# Binder design against UPF0434 protein P24_03271

The target is UPF0434 protein P24_03271 from Rhodospirillales.

Target sequence: MQVTEQEAGQGKATGRDGATGSVDPKLLEILVCPLTKGPLRYDAERQELISDQARLAYPIRDGIPIMLVDEARQLDDSELKRR

Starting binder sequence: DRELPEKLVASLKTEFGLSDEDFDILYDNYVEAYVTKKSGSEITFPINIFESDGKIYFKVMAKDGSGYEMLERGSRNSLDEALDVIVSVVKANL

Predicted starting complex, target first:
Amino acid sequence: MQVTEQEAGQGKATGRDGATGSVDPKLLEILVCPLTKGPLRYDAERQELISDQARLAYPIRDGIPIMLVDEARQLDDSELKRR
Amino acid sequence: DRELPEKLVASLKTEFGLSDEDFDILYDNYVEAYVTKKSGSEITFPINIFESDGKIYFKVMAKDGSGYEMLERGSRNSLDEALDVIVSVVKANL
């Protein structure tokens, strides 16, 4: 049983969007792409951490980033940066 | 929605004499700043900035060539304090 989820699981009561509400902000601060060691962009709508250089989106499931290449979504051509 | 990254860009523009073309804002929490050093070479600063529980969190990296380096990360109780740190870190790496 996830006691910590119950302590943090008041999201229904607040009604706020889930920008970083389910993800520990410390994780967003410290994580880098495991392939490139580069920056990650947080997509709150999709609950993903995006590595532009690797062209991968790592999923966030139940507030937990899954930093595994095999679990990552490939970016569409429309999502690719020009720089 | 993009208030944080836009204010970050405004601060960097003022401090370093940059223009809109020197930045990419991606999502509500991410900016890349493209700066030309005195030597003439370009350095890129990927910067995350986001608010959570009344604090402003940030991460400043640098890309010089093909590699990334973590320059600074942390949080402050106000946007102005966070921006001051970010500006100081960028200045120290030019």

All structures and outcomes here are computed rather than measured, and real binding may differ.

## Trial 1: Y68V

Y68V replaces a binder loop tyrosine that rests against target K37, G38 and P39 and hydrogen-bonds to target Q53. The variant ranks worse than the starting design, which remains the incumbent. Valine reaches only target G38, probably because it is too short to cover the loop, and it has no hydroxyl for the hydrogen bond.

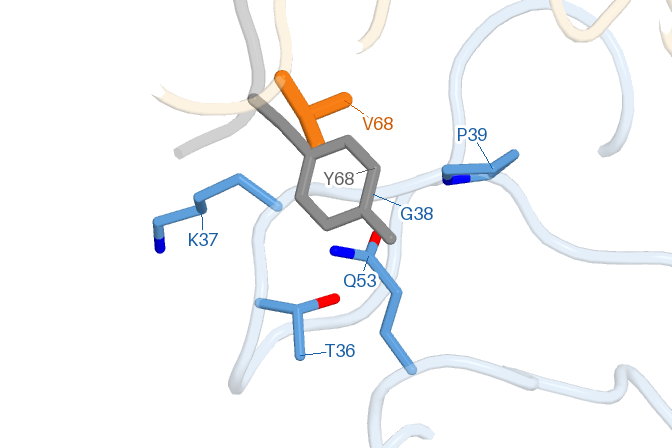
Y68V, with the old side chain in gray, the new one in orange, and target T36, K37, G38, P39 and Q53 in blue. Dashes in these pictures mark polar contacts in a single prediction; some don't hold up in repeat predictions, and the text doesn't count them.

## Trial 2: Y34A, F50Y, E51D, Y57E

Binder Y34 touches target R83, F50 touches target P25 and L28, and Y57 also meets P25; binder E51 has no steady partner. With the four swaps, the modelled interface deteriorates sharply, and the binder cannot be placed reliably. Putting a charge and an extra hydroxyl near a nonpolar patch may be costly, although no swap is tested alone.

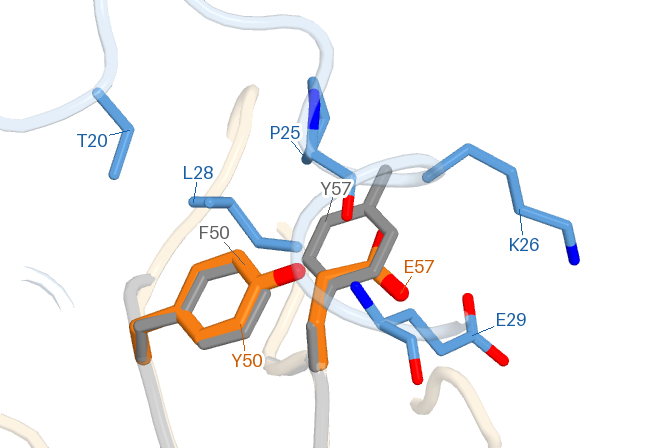
F50Y and Y57E laid onto the incumbent's pose near target P25 and L28.

## Trial 3: Y27R, E32R, K59S, G74S

Binder Y27 lies against target R41, D43 and I50, while E32 pairs with target K81 but sits near the like charge of target D52. Binder K59 hydrogen-bonds to the target L31 backbone, and G74 uses its own backbone to bond with target E29.

The set is predicted to be strongly deleterious. No dependable pose emerges; plausibly, the arginines repel target R41 and K81, and serine cannot match lysine's reach.

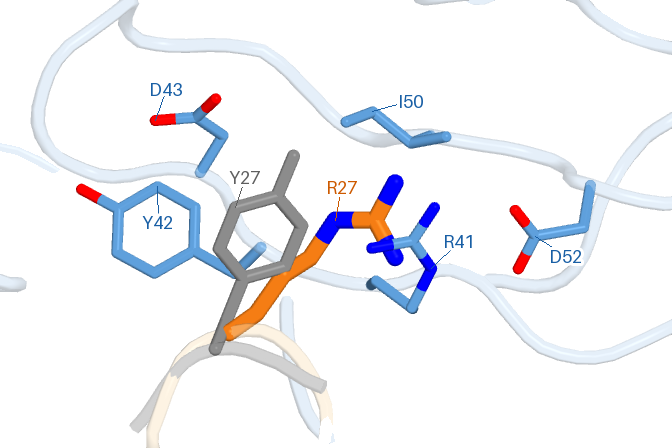
Y27R overlaid on the incumbent's pose beside target R41, Y42, D43 and I50.

## Trial 4: S52D

S52D adds a negative charge to the binder's third strand, where serine touches target P25. Predicted affinity increases, and the variant becomes the incumbent. Aspartate keeps that contact and forms a salt bridge with target R16, the likely source of the gain.

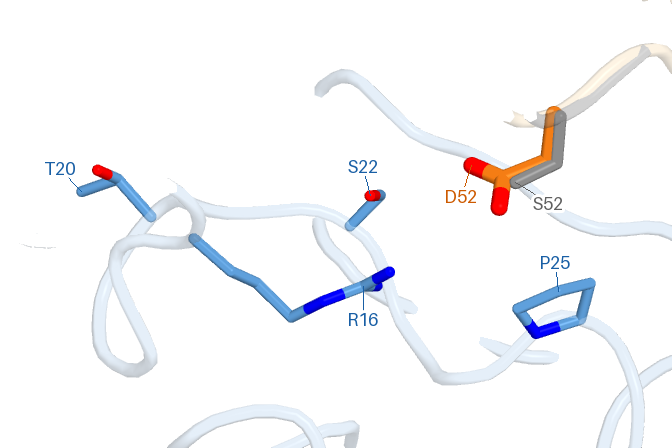
S52D with target R16, T20, S22 and P25.

## Trial 5: P46N

On the same strand, P46N replaces a proline that sits against target P39. The variant ranks far worse and yields no trustworthy complex. Asparagine is more flexible and polar, which may matter in this particular sequence, but there are no contacts to establish a cause.

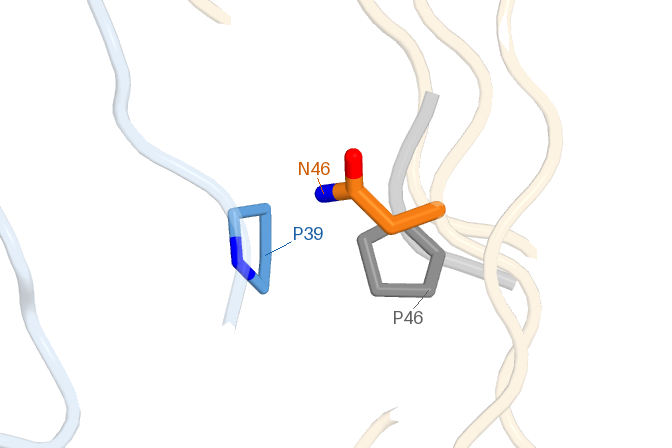
P46N beside target P39.

## Trial 6: E21R, D24K, F58Y, Y68F

The backbone of binder E21 hydrogen-bonds to target R83, which D24 grazes. Binder F58 brushes target E29, and Y68 covers target K37 to P39 while bonding to Q53. Predicted affinity decreases steeply with these swaps, leaving the pose uncertain. Two charge reversals near target R83 could cause repulsion, and phenylalanine cannot supply the Q53 hydrogen bond.

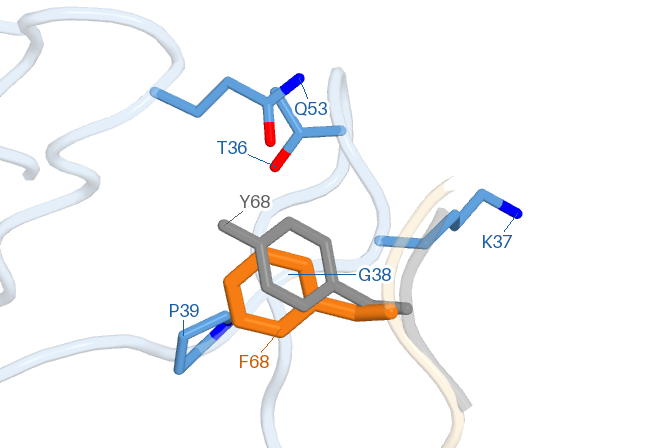
Y68F laid onto the incumbent's pose near target K37, G38, P39 and Q53.

## Trial 7: D24E, Y27F, P46N, S75E

Binder D24 grazes target R83, P46 meets target P39, and S75 has no steady contact. In a binder loop, Y27 touches target R41, D43 and I50, with a hydrogen bond to D43. The modelled interface improves greatly, and all four swaps enter the incumbent.

F27 gives up the hydrogen bond but keeps those neighbors and adds target Y42, suggesting a better seat for the ring. Binder E24 and E75 lightly touch target K81 and K26, respectively, while F50 loses target P25. N46 still contacts target P39, so a swap that fails alone can be tolerated in another setting. This trial cannot divide the credit.

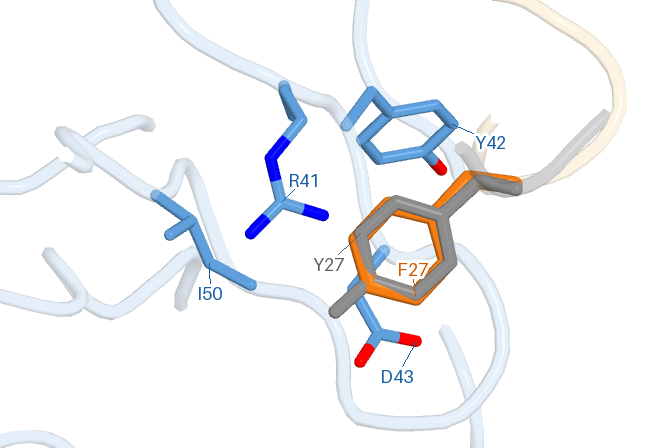
Y27F among target R41, Y42, D43 and I50.

## Trial 8: M61V

M61V shortens a residue on the binder's fourth strand that contacts target V32, G38 and P39. The swap is predicted to be highly deleterious, and no reliable pose remains. Methionine's long, flexible chain probably fills a space that the short, branched valine cannot.

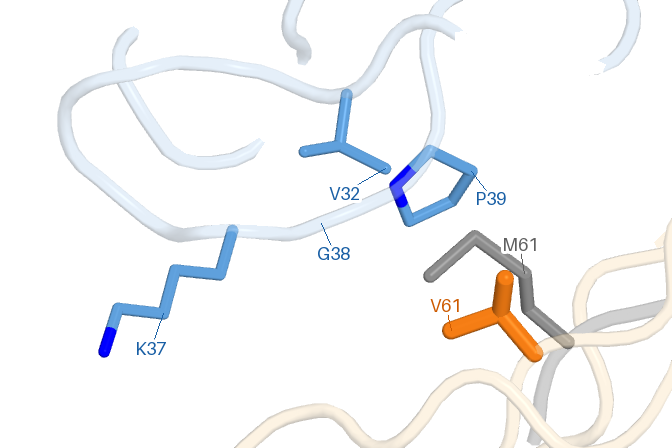
M61V with target V32, K37, G38 and P39.

## Trial 9: P5L, Y30F, K59M, M61W

Binder P5, in the first helix, has no steady target contact, and Y30 leans on target R41. Binder K59 bonds to the backbone of target L28 and L31, while M61 meets target V32, G38 and P39.

The combination ranks far worse, with no settled placement. Methionine cannot donate lysine's hydrogen bonds, and tryptophan may be too bulky at position 61; either could contribute.

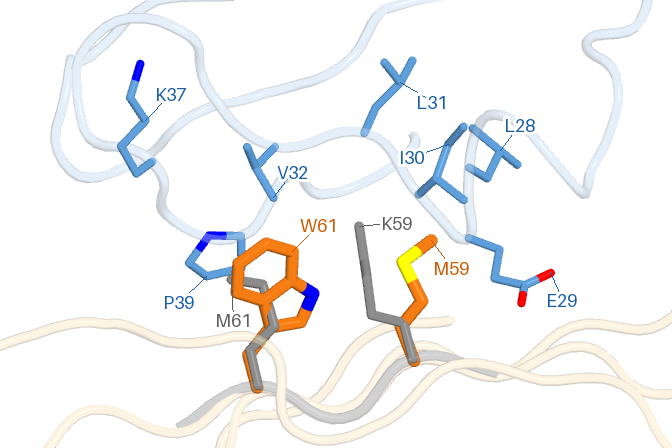
M61W and K59M overlaid on the incumbent's pose near target L28, L31, V32 and P39.

## Trial 10: N48W, D52E, M70S

Binder N48, on the third strand, hydrogen-bonds to the target L40 backbone. Binder D52 now touches only target P25, and M70 skims target E29, I30 and V32. With these swaps, predicted affinity decreases.

W48 lies against target P25, L28 and E29 but loses the backbone bond. Binder E52 keeps P25, S70 has no steady contact, F50 trades target L28 for P25, and K59 gains a bond to the target E29 backbone. The new contacts may not repay the loss of a well-placed hydrogen bond, though N48W is not isolated.

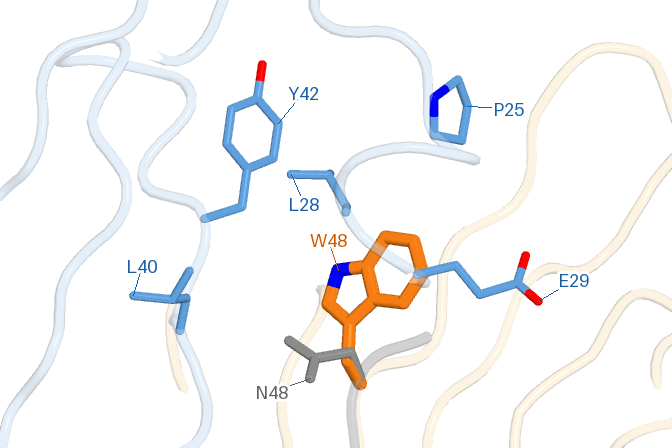
N48W with target P25, L28, E29, L40 and Y42.

## Trial 11: F27Y, M61I, R73N

Binder F27 contacts target R41, Y42, D43 and I50, and M61 spans target V32, G38 and P39. On the fifth strand, R73 lies along target E29 and I30, forming a salt bridge with E29. The modelled interface deteriorates markedly, and the pose shifts.

Y27 hydrogen-bonds to target R41 and D43 but loses Y42, I61 retains only target P39, and N73 keeps only target E29, through contact and a hydrogen bond. Lost packing and the lost salt bridge apparently outweigh the new bonds.

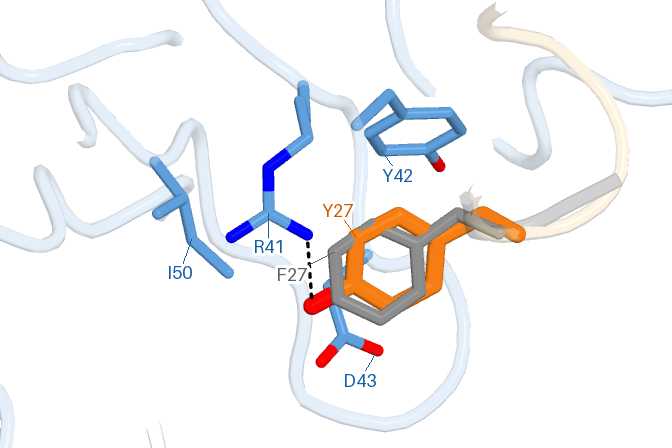
F27Y beside target R41, Y42, D43 and I50.

## Trial 12: F58R, Y68R, E75D

Binder F58 and E75 make only glancing contact with target E29 and K26, whereas Y68 engages target K37, G38, P39 and Q53. Together the swaps are predicted to be severely deleterious, and the complex is unresolved. Arginine at 68 may be repelled by target K37, while replacing F58 could disturb the binder's own fold.

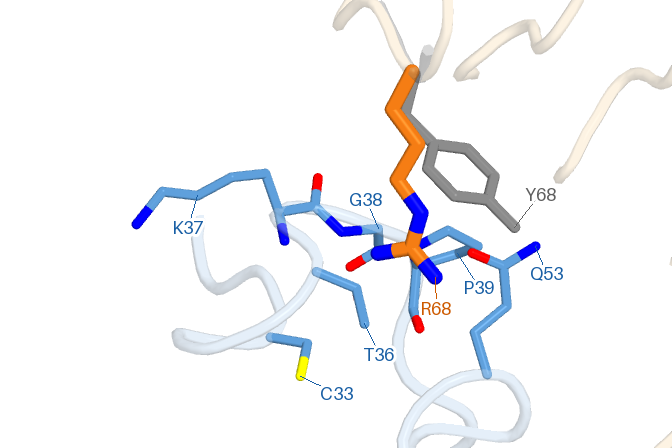
Y68R laid onto the incumbent's pose near target K37, G38, P39 and Q53.

## Trial 13: F27Y

F27Y alone restores a hydroxyl to the binder ring that touches target R41, Y42, D43 and I50. The variant ranks worse. Tyrosine hydrogen-bonds to target R41 and still meets D43, but loses Y42 and I50. The hydroxyl probably draws the ring out of its best packing position, which supports a contribution from Y27F in trial 7.

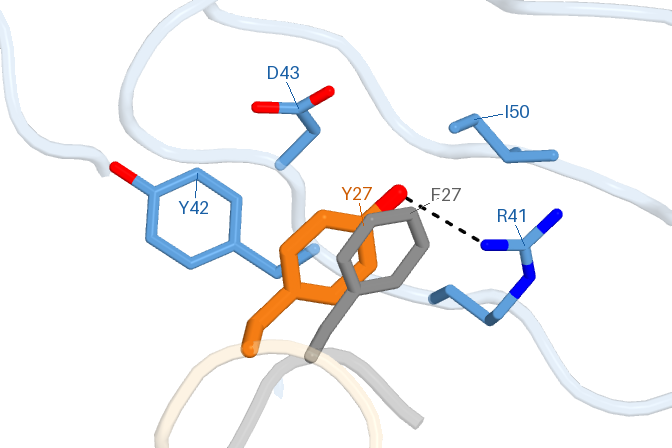
F27Y with target R41, Y42, D43 and I50.

## Trial 14: L26Y, F27K, F50I, K59M

Binder L26 touches target R41 and K81, beside F27 in its site at target R41, Y42, D43 and I50. Binder F50 meets target L28 and Y42, and K59 bonds to the target L28 and L31 backbone.

Predicted affinity decreases greatly, and no credible pose is found. Likely costs include a positive charge beside target R41, the loss of two packed rings, and the removal of K59's hydrogen bonds.

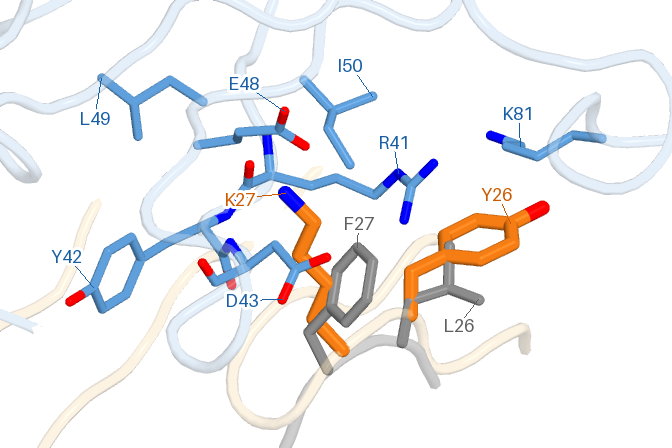
F27K and L26Y overlaid on the incumbent's pose near target R41, Y42, D43, I50 and K81.

## Trial 15: E24Y, M61W, E75Y

Binder E24 and E75 just reach target K81 and K26, while M61 nestles against target V32, G38 and P39. With aromatic residues at all three positions, the modelled interface deteriorates severely and the placement becomes unreliable. Crowding by tryptophan is a reasonable suspect, since M61 has the closest involvement with the target, but removing two negative charges may also matter.

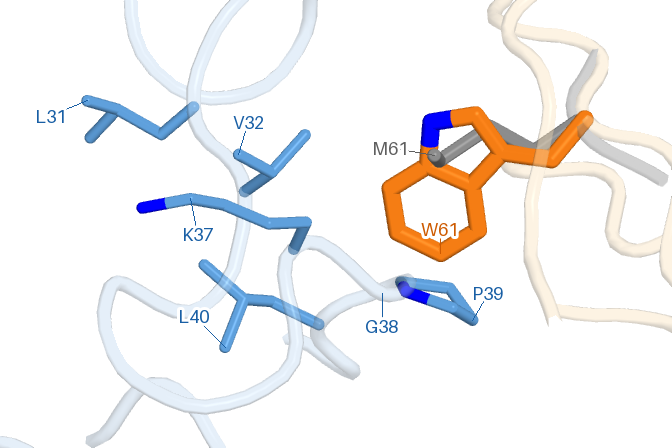
M61W laid onto the incumbent's pose near target V32, G38 and P39.

## Trial 16: D1S, K7R, L26D

Binder D1 and K7 have no steady target contacts, while L26, on the first strand, rests against target R41 and K81. The swaps are predicted to be beneficial and are carried forward.

D26 stays against target R41 and forms salt bridges with both R41 and K81. Binder E24 also gains a bridge to K81, and N29 gains contact with target Y42. Because binder S1 and R7 still lack steady partners, charge matching at position 26 is the likeliest explanation, though it is not tested separately.

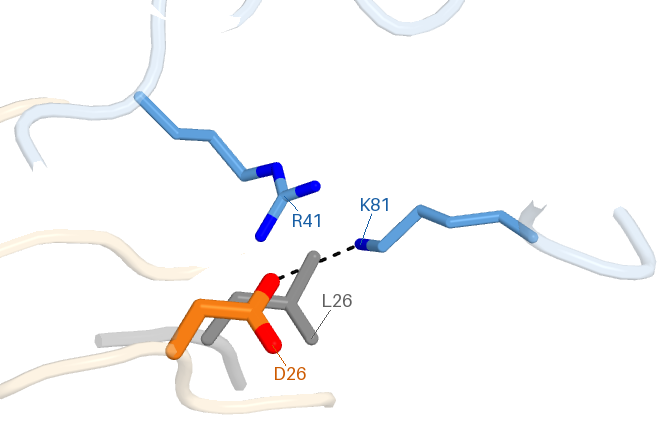
L26D with target R41 and K81.

## The final design and what the target wants

The trial 16 variant is the overall best and ranks far better than the start, with a confidently predicted interface. It carries D1S, K7R, D24E, L26D, Y27F, P46N, S52D and S75E.

Final binder sequence: SRELPERLVASLKTEFGLSDEDFEIDFDNYVEAYVTKKSGSEITFNINIFEDDGKIYFKVMAKDGSGYEMLERGERNSLDEALDVIVSVVKANL

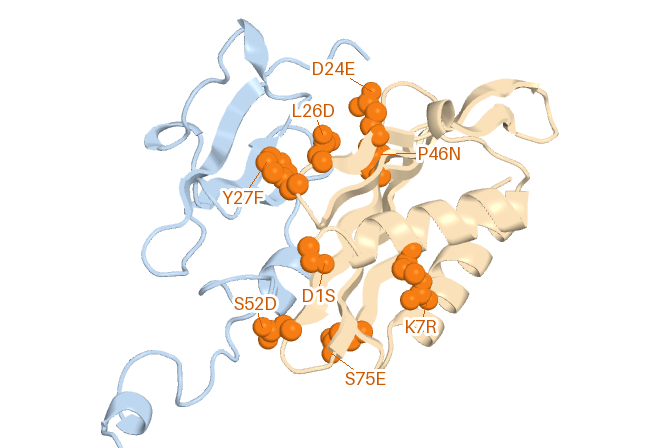
The final complex, with the target in pale blue, the binder in pale orange, and side chains that differ from the start as orange spheres.

The predictions favor closely fitted side chains at three binder positions, each supported by a single swap: phenylalanine at 27 against target R41, Y42, D43 and I50; methionine at 61 against target V32, G38 and P39; and tyrosine at 68, covering target G38 and P39 and bonding to Q53.

They also favor acidic binder residues at 24, 26 and 32, facing the basic patch of target R41 and K81, although this evidence comes from combined swaps. Aspartate is preferred to serine at binder position 52, even though its bridge to target R16 does not persist. Combined swaps further suggest keeping binder N48 and K59 for hydrogen bonds to the target backbone, F50 and Y57 for packing on target L28 and P25, and R73 for pairing with target E29.

The predictions argue against positive charges near target R41, K81, R83 or K37, against branched or bulky replacements for binder M61, and against trading good packing for an extra hydrogen bond at position 27. Asparagine at binder position 46 depends on its setting and needs to be judged together with the swaps that accompany it.